The binder covers a patch of a DOMON-like domain-containing protein from Pseudomonadota, where strands, several loops and a little helix present a mix of aromatic and charged side chains.

Target sequence: MPALLCHRASPLPPLSACSLSLAWQEDGALQLCYRLIGDISALRLPPLSPAPGFADGLWQHSCCELFVAEGERGYREFNFAPSGNWAAYAFSDYRVRRDWVPDAQPRIRVSHSPSAFELQVDLPAALLPPARPLQLGATAVIETTTPELSYWALQHAGERPDFHRRESFVLSLP

The binder is a 113-residue nanobody, with three binding loops, CDR1 to CDR3, on a supporting framework.

Starting sequence: QVQLVESGGGLVQPGRSLRLSCAASGYGGGFYEMAWYRQAPGKQRELVASILGSRFTFYADSVKGRFTISRDNGKNTVYLQMNSLKPEDTAVYYCNVDFSEYWGQGTQVTVSS

The two are predicted to dock like this:
């Protein structure tokens, strides 16, 4: 189970672990589970929306993210919020947006206890590039009640949090 | 395309203050990271300060404690409050968003007696 690491320049919240698990589903969808372990009451987690949908700017608050390489220089970015809101973007190069209208949507489920928070995503096959193996980056922005932001990734590639760096797409998924 | 318009530069004496602003436009979702860079004559452009989200800030060692970066979420505008200015702060100041390769014309800051 890969661990997400808090960027050394950002303040460490009262969490002992941040991790990701992945599984292919029989219909070709990718199931993700982001898991936070620690003092969940210290986190600011947007409440579930009664009508979740696409939203920009989810990274301003607690938000889990997946980056998927597409060809030599392109990639897709997915944002998954505790509210059930999501975003999906395509890029032709490092931070160069390209037009893409997703024709499916992820479904997000959350569960929590005082010591654990889980964000589960069913990511439809239609949203993923067809090539295999996939090269993935996984990240999270975690907001506390104080408030402070911390930036988590499988691998950080610089002195500032920068989730879009291809060097950070270190997870190969056959 | 991202468009960046820097303003607020000028000629000031050492020890004085300036406040720079940069209006950014290009798409409706806002910008994840906003930053200030500077370039002195004959030198490479260097990061001065950045702000991620609404609160996480990073500063170059040479300006830490003197400069403050902030942003206005509603206007897609980033600011740099520069206190206790030194002659070494003389440069053209550029803003940047989301680690972009696009740059504006910048705003000149000259600190001289």
């Amino acid at each position: 189970m890969p661990a997400l690491l808090c960027h050394r320049a950002s303040p460490l919240p009262p969490l002992s672990a941040c991790s990701l698990s992945l599984a292919w589903q029989e219909d070709g969808a990718l199931q993700l589970c982001y898991r936070l372990i620690g003092d969940i009451s210290a986190l600011r987690l947007p409440p579930l929306s009664p009508a979740p949908g696409f939203a920009d700017g989810l990274w301003q608050h607690s938000c889990c993210e997946l980056f998927v390489a597409e060809g030599e220089r392109g990639y897709r970015e997915f944002n998954f919020a505790p509210s059930g809101n999501w975003a999906a973007y395509a890029f032709s190069d490092y931070r160069v947006r390209r037009d893409w209208v997703p024709d499916a949507q992820p479904r997000i489920r959350v569960s929590h206890s005082p010591s654990a928070f889980e964000l589960q995503v069913d990511l439809p096959a239609a949203l993923l590039p067809p090539a295999r193996p996939l090269q993935l980056g996984a990240t999270a922005v975690i907001e506390t009640t104080t408030p402070e932001l911390s930036y988590w990734a499988l691998q950080h590639a610089g002195e500032r949090p920068d989730f879009h760096r291809r060097e950070s797409f270190v997870l190969s998924l056959p | 395309q991202v468009q960046l318009v820097e303003s607020g530069g000028g000629l000031v004496q050492p020890g004085r203050s300036l406040r720079l602003s940069c209006a950014a436009s290009g798409y409706g979702g806002g910008f994840y990271e906003m930053a200030w860079y500077r370039q002195a004559p004959g030198k490479q452009r260097e990061l001065v300060a950045s702000i991620l989200g609404s609160r996480f800030t990073f500063y170059a060692d040479s300006v830490k404690g003197r400069f403050t970066i902030s942003r206005d979420n509603g206007k897609n505008t980033v600011y740099l409050q520069m206190n206790s200015l030194k002659p070494e702060d003389t440069a053209v100041y550029y803003c940047n968003v989301d680690f972009s390769e696009y740059w504006g014309q910048g705003t000149q800051v000259t600190v001289s007696s």

Numbering runs sequentially along each chain and follows no antibody scheme. All structures and binding outcomes here are computed by a model, and none is measured in a laboratory. Each design modifies the running best, initially the starting sequence.

## Design 1

Problem: What happens with Y32R/R55G/F99I, one change in each CDR?

Solution: Predicted binding is weaker. Originally, binder Tyr32 lies against target Trp59 and Tyr151, binder Arg55 against target Pro147, and binder Phe99 against a patch including target Arg95 and Arg160. The model cannot place the variant reliably, so the cause stays open.

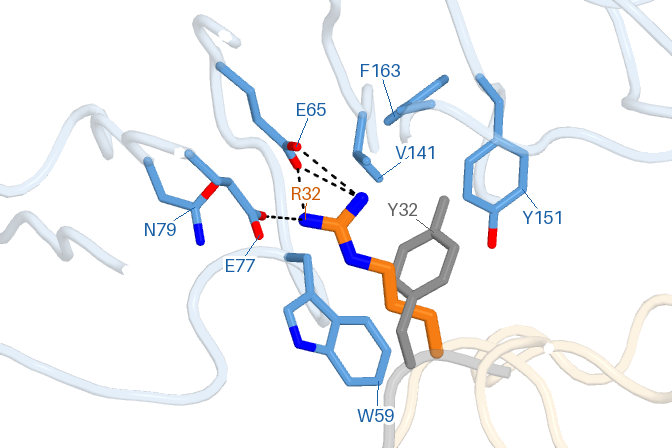
Y32R near target Trp59, Glu65 and Tyr151, with the old side chain gray, the new one orange and target residues blue. Only one of the repeated predictions is pictured each time, with dashes for its possible hydrogen bonds; the text follows the consensus of the predictions, so the two can differ.

## Design 2

Problem: Y32F/L52D removes a CDR1 hydroxyl and adds a CDR2 charge. How does it fare?

Solution: It scores below the start, with no dependable pose. Binder Leu52 normally rests on target Tyr151 and Pro161, rings that plausibly offer a charged aspartate little compensation for shedding water.

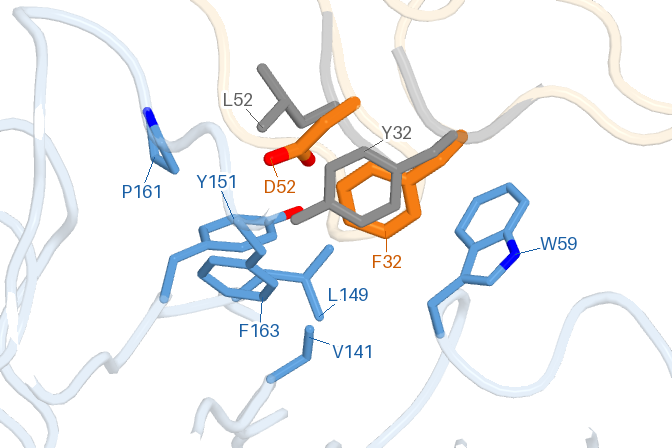
Y32F/L52D laid onto the earlier pose, beside target Trp59, Tyr151 and Pro161.

## Design 3

Problem: What if two CDR1 aromatics shrink, through F31L/Y32S?

Solution: Computed binding goes down. Binder Phe31 only grazes target Trp59, whereas binder Tyr32 packs against it, so the second ring may be the greater loss. The variant's placement is too uncertain to confirm this.

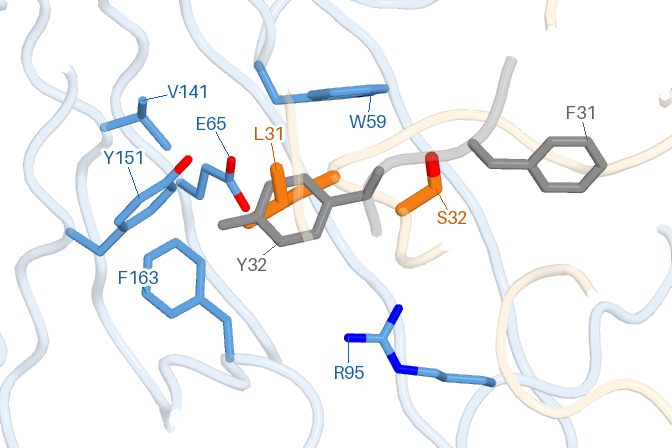
F31L/Y32S with target Trp59, Arg95 and Tyr151.

## Design 4

Problem: How does Y32F/S50W/F99I, redistributing bulk across the CDRs, compare?

Solution: It is expected to be a weaker binder. Binder Ser50 and Phe99 both touch target Arg160 beforehand. Their replacements may disturb that fit, but no trustworthy pose emerges.

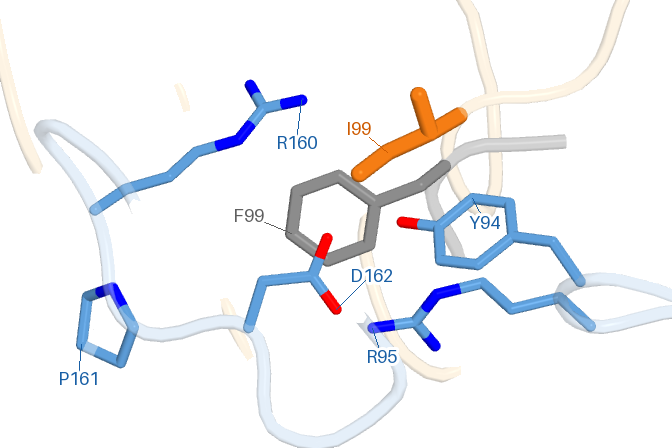
F99I with target Tyr94, Arg95, Arg160 and Asp162.

## Design 5

Problem: What does S50Y in CDR2 do alone?

Solution: The design is less likely to bind, by the model. Its pose is unresolved, but tyrosine and tryptophan have now both appeared in losing designs, suggesting that binder Ser50 occupies a tight space beside target Arg160.

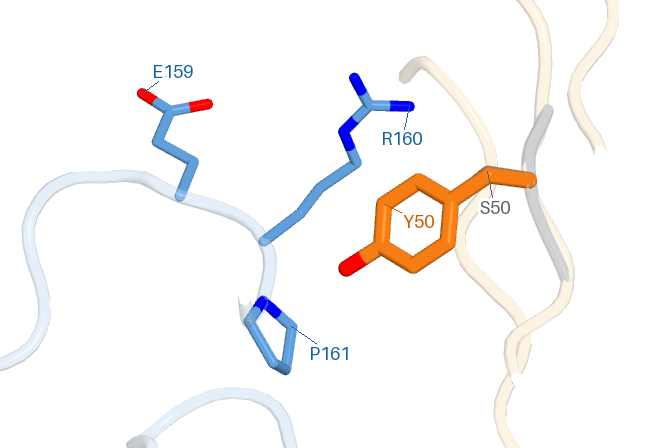
S50Y laid onto the earlier pose, beside target Glu159, Arg160 and Pro161.

## Design 6

Problem: What comes of enlarging a CDR2 ring with F58W?

Solution: Predicted binding is weaker. Binder Phe58 leans on target Arg160. Tryptophan often pairs well with arginine, so shape may be the obstacle, though the model gives no reliable arrangement to inspect.

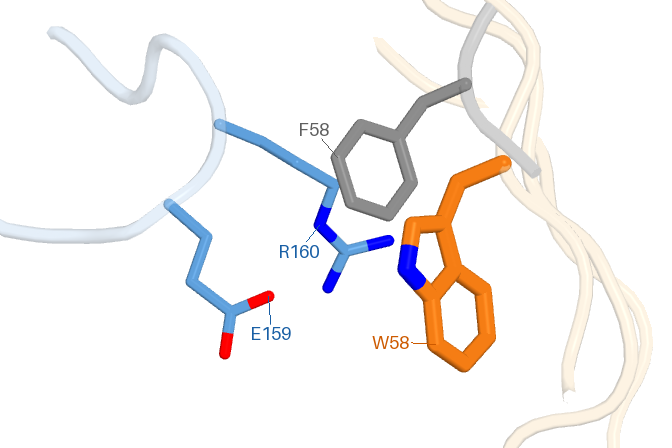
F58W with target Glu159 and Arg160.

## Design 7

Problem: Where does Y32W/L52I/S54Y, spanning CDR1 and CDR2, land?

Solution: It scores far above the start and becomes the running best. Binder Trp32 retains target Trp59 and Tyr151, reaches Val141, Pro161 and Phe163, and hydrogen-bonds to the Pro161 backbone. Its broad ring and NH donor appear well suited to this largely nonpolar pocket. Binder Ile52 keeps leucine's packing partners but loses the backbone hydrogen bond to target Tyr151.

Where binder Ser54 merely brushes target Leu149, Tyr54 packs against it and hydrogen-bonds to target Glu143. Binder Arg55 gains a salt bridge to target Glu148 and a hydrogen bond to the Pro147 backbone, while binder Asp98 loses its backbone bond to target Arg95. No single change can claim the gain.

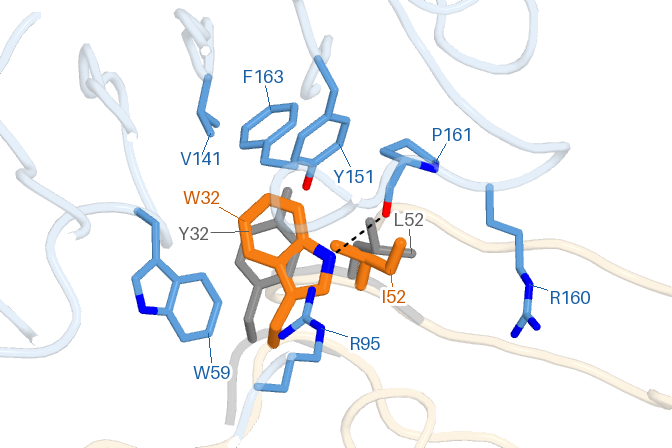
Y32W/L52I with target Trp59, Val141, Tyr151, Pro161 and Phe163.

## Design 8

Problem: W32R/R55G adds an arginine to CDR1 and removes one from CDR2. What follows?

Solution: Computed binding goes down sharply. Binder Arg32 keeps target Trp59 and forms salt bridges with target Glu65 and Glu77, but gives up the rest of the pocket. Binder Gly55 holds nothing steadily. The new charge pairs apparently cannot repay these losses.

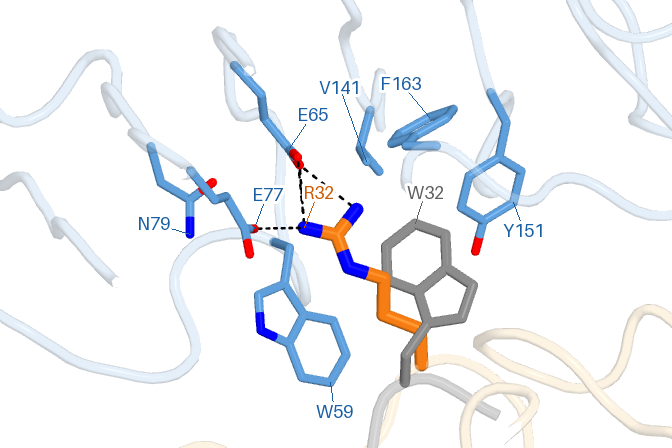
W32R with target Trp59, Glu65 and Glu77.

## Design 9

Problem: How does Y54F/D98N/F99W, three conservative changes in CDR2 and CDR3, perform?

Solution: It scores far below the running best and has no settled pose. Binder Phe54 lacks the hydroxyl that bonds to target Glu143, and binder Trp99 may fit poorly among target Arg95, Arg160 and Asp162. Binder Asp98 has only a glancing contact to lose.

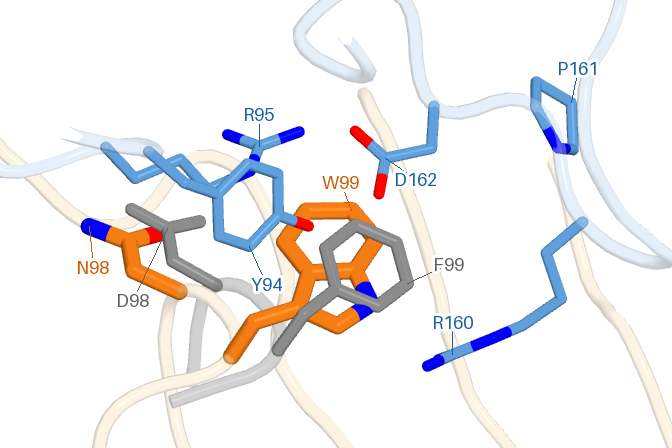
D98N/F99W with target Arg95, Arg160 and Asp162.

## Design 10

Problem: What about W32R/F56V, in CDR1 and CDR2?

Solution: Predicted binding is weaker. Binder Arg32 again trades pocket packing for salt bridges. Binder Phe56 spans target Ala9, Ser10, Tyr151 and Pro161, while valine reaches only Ser10. The drop is milder than in design 8, suggesting that alongside W32R, F56V costs less than R55G.

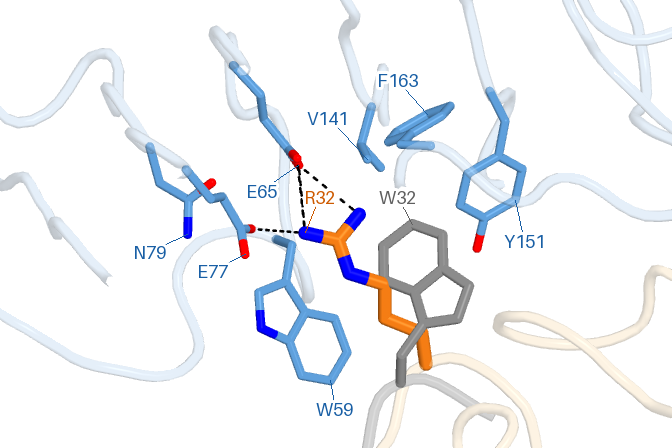
W32R among target Trp59, Glu65, Glu77 and Tyr151.

## Design 11

Problem: What is the effect of G30R/A35G, both in CDR1?

Solution: Computed binding goes up, making this the running best. Binder Gly30 scarcely meets target Trp59, but Arg30 lies against it, plausibly because a long, positive side chain suits an aromatic ring. Binder Phe58 also gains target Glu159. Binder position 35 makes no steady contact either way, though an indirect contribution is possible.

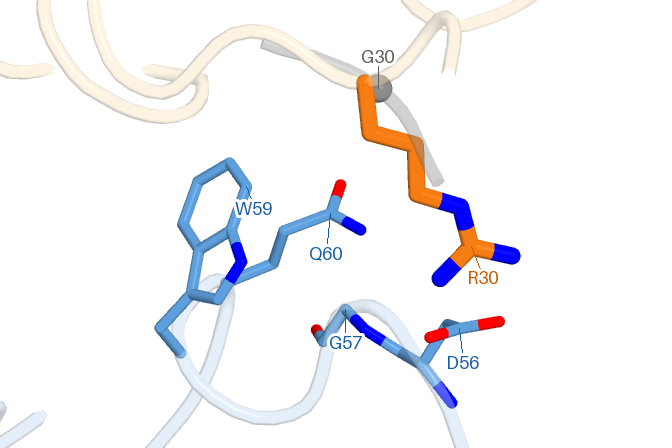
G30R with target Asp56, Trp59 and Gln60.

## Design 12

Problem: How does CDR2 respond to smaller side chains, with I52T/F56S/F58L?

Solution: The design is far less likely to bind, by the model, and cannot be placed with confidence. The original three residues together cover target Tyr151, Arg160, Pro161 and their neighbours, so trimming them probably removes too much packing surface.

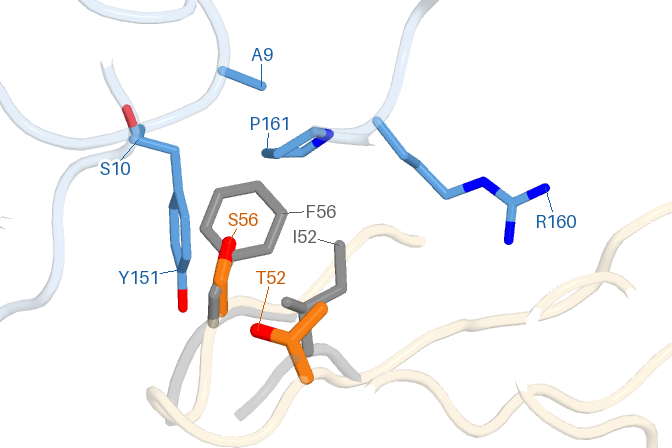
I52T/F56S laid onto the earlier pose, beside target Ala9, Ser10, Tyr151 and Pro161.

## Design 13

Problem: R30L/Y54F makes CDR1 and CDR2 less polar. Which way does the prediction move?

Solution: The design scores below the running best. Binder Leu30 still touches target Trp59, but binder Phe54 leaves target Glu143 and Leu149 for Gln60. The tyrosine hydroxyl may be what holds that ring in place.

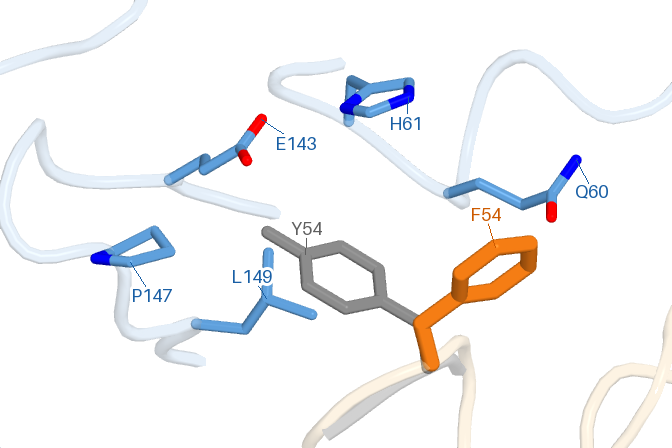
Y54F with target Gln60, Glu143 and Leu149.

## Design 14

Problem: What results from F31R/S50L, in CDR1 and CDR2?

Solution: Predicted binding is much weaker, with no reliable pose. Binder Phe31 is peripheral, but binder Ser50 now hydrogen-bonds to target Arg160, which leucine's side chain cannot do. This fits a preference for serine, without clearing F31R.

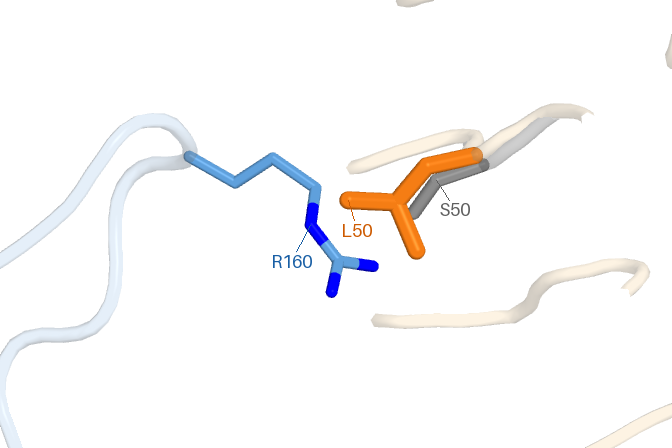
S50L laid onto the earlier pose, beside target Arg160.

## Design 15

Problem: What if W32Q/G53Y/F56Y shifts aromatic bulk from CDR1 to CDR2?

Solution: Computed binding falls steeply, and the nanobody sits differently. Binder Gln32 retains only target Trp59. Binder Tyr53, replacing a marginal glycine, takes over target Tyr151, Pro161 and Phe163, and binder Tyr56 bonds to the backbone of target Ala9. Reaching the pocket from another loop seems a poor substitute.

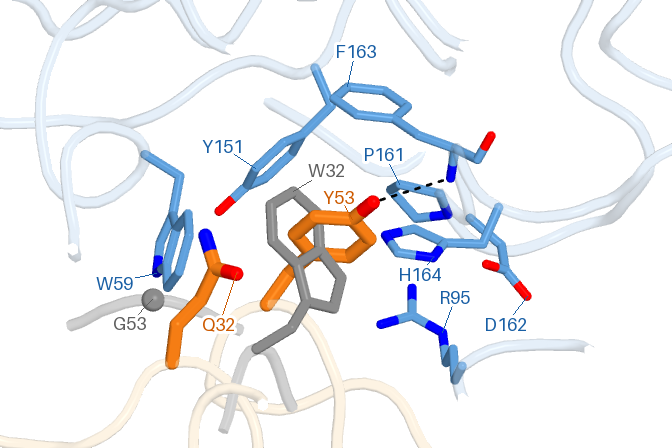
W32Q/G53Y with target Trp59, Tyr151, Pro161 and Phe163.

## Design 16

Problem: What does R55N, a shorter and neutral side chain in CDR2, bring?

Solution: This is expected to be a stronger binder and becomes the running best. Binder Asn55 gives up the salt bridge to target Glu148 and bonds to the target backbone at Leu149 instead of Pro147. Binder Tyr54 gains target Pro147 and Glu148, and binder Ile52 gains target Arg160, although framework Tyr37 loses its hydrogen bond to that arginine. The shorter residue may let the loop settle closer.

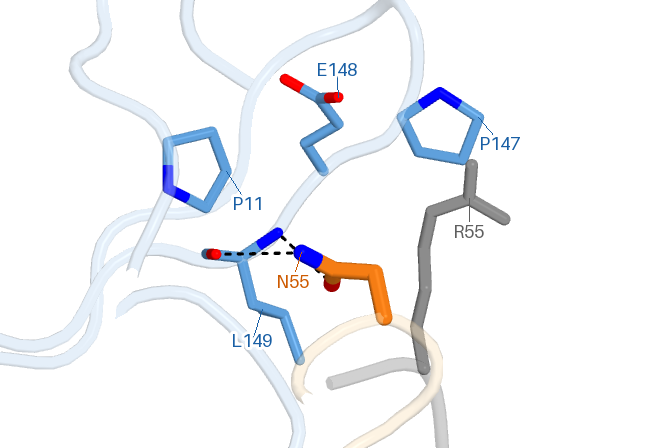
R55N with target Pro147, Glu148 and Leu149.

## Design 17

Problem: How does Y54Q, an amide for a CDR2 ring, compare?

Solution: It scores far below the running best. Binder Tyr54 bonds to target Glu143 and lies along Pro147, Glu148 and Leu149, whereas glutamine makes no lasting contact. Binder Asn55 also loses its packing against target Leu149. Hydrogen-bonding ability without the ring appears insufficient.

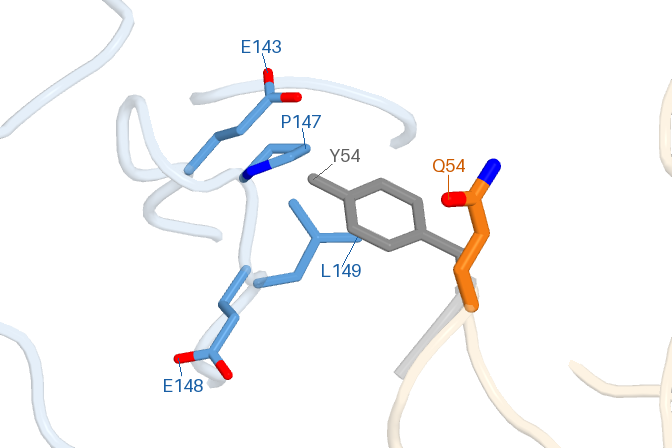
Y54Q with target Glu143, Pro147, Glu148 and Leu149.

## Design 18

Problem: What happens with R30N/Y54S, small polar residues in CDR1 and CDR2?

Solution: It is expected to be a much weaker binder. Binder Asn30 only skims target Asp56 and Trp59, where arginine packs, and binder Ser54 keeps just a faint touch on target Leu149. Given design 17, losing the tyrosine could explain much of the drop.

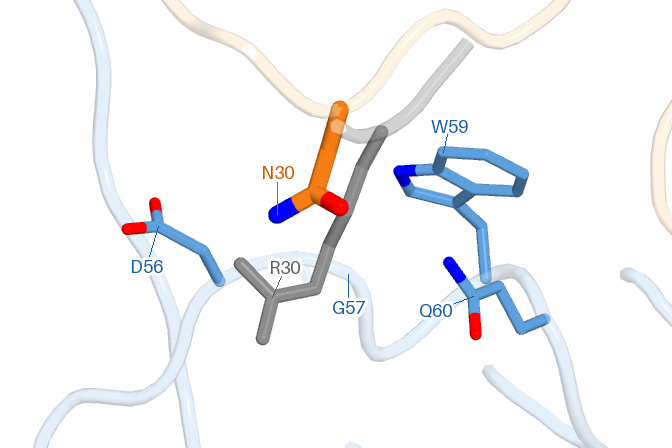
R30N with target Asp56, Gly57, Trp59 and Gln60.

## What the predictions favor

The best overall is design 16, which carries G30R/Y32W/A35G/L52I/S54Y/R55N and scores far above the start, with a confidently predicted interface.

Final sequence: QVQLVESGGGLVQPGRSLRLSCAASGYGGRFWEMGWYRQAPGKQRELVASIIGYNFTFYADSVKGRFTISRDNGKNTVYLQMNSLKPEDTAVYYCNVDFSEYWGQGTQVTVSS

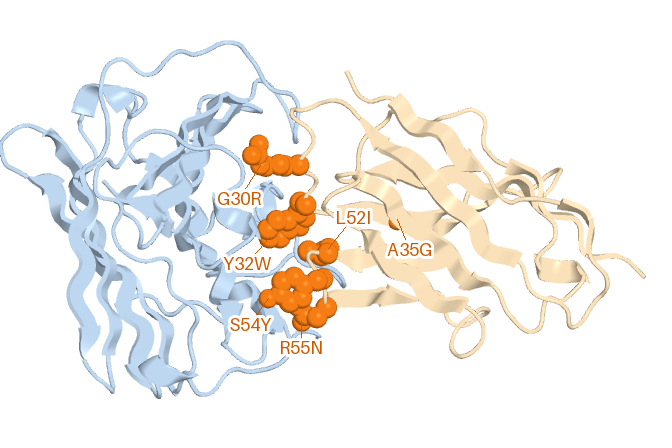
The final complex, with the target pale blue, the binder pale orange and side chains that differ from the start as orange spheres.

The predictions favor two aromatic anchors on the binder. Trp32 fills the pocket of target Trp59, Val141, Tyr151, Pro161 and Phe163, while binder Tyr54 combines ring packing with a hydrogen bond to target Glu143. Beside them, binder Asn55 is preferred to arginine, and binder Arg30 offers a long side chain to target Trp59, though its benefit is not separated from A35G.

Target Arg160 is the other hub. The binder surrounds it with a salt bridge from Glu33, a hydrogen bond from small Ser50, and nonpolar packing from Leu47, Ile52, Phe56, Phe58 and Phe99.

Single changes to the binder argue against tyrosine at 50, glutamine at 54 and tryptophan at 58. Combined changes argue, less directly, against other bulky residues at 50, polar residues at 32 or 52, smaller residues at 56, and replacing Phe99. On this surface, the model tends to favor fitted rings supported by hydrogen bonds over extra salt bridges that come at the cost of packing.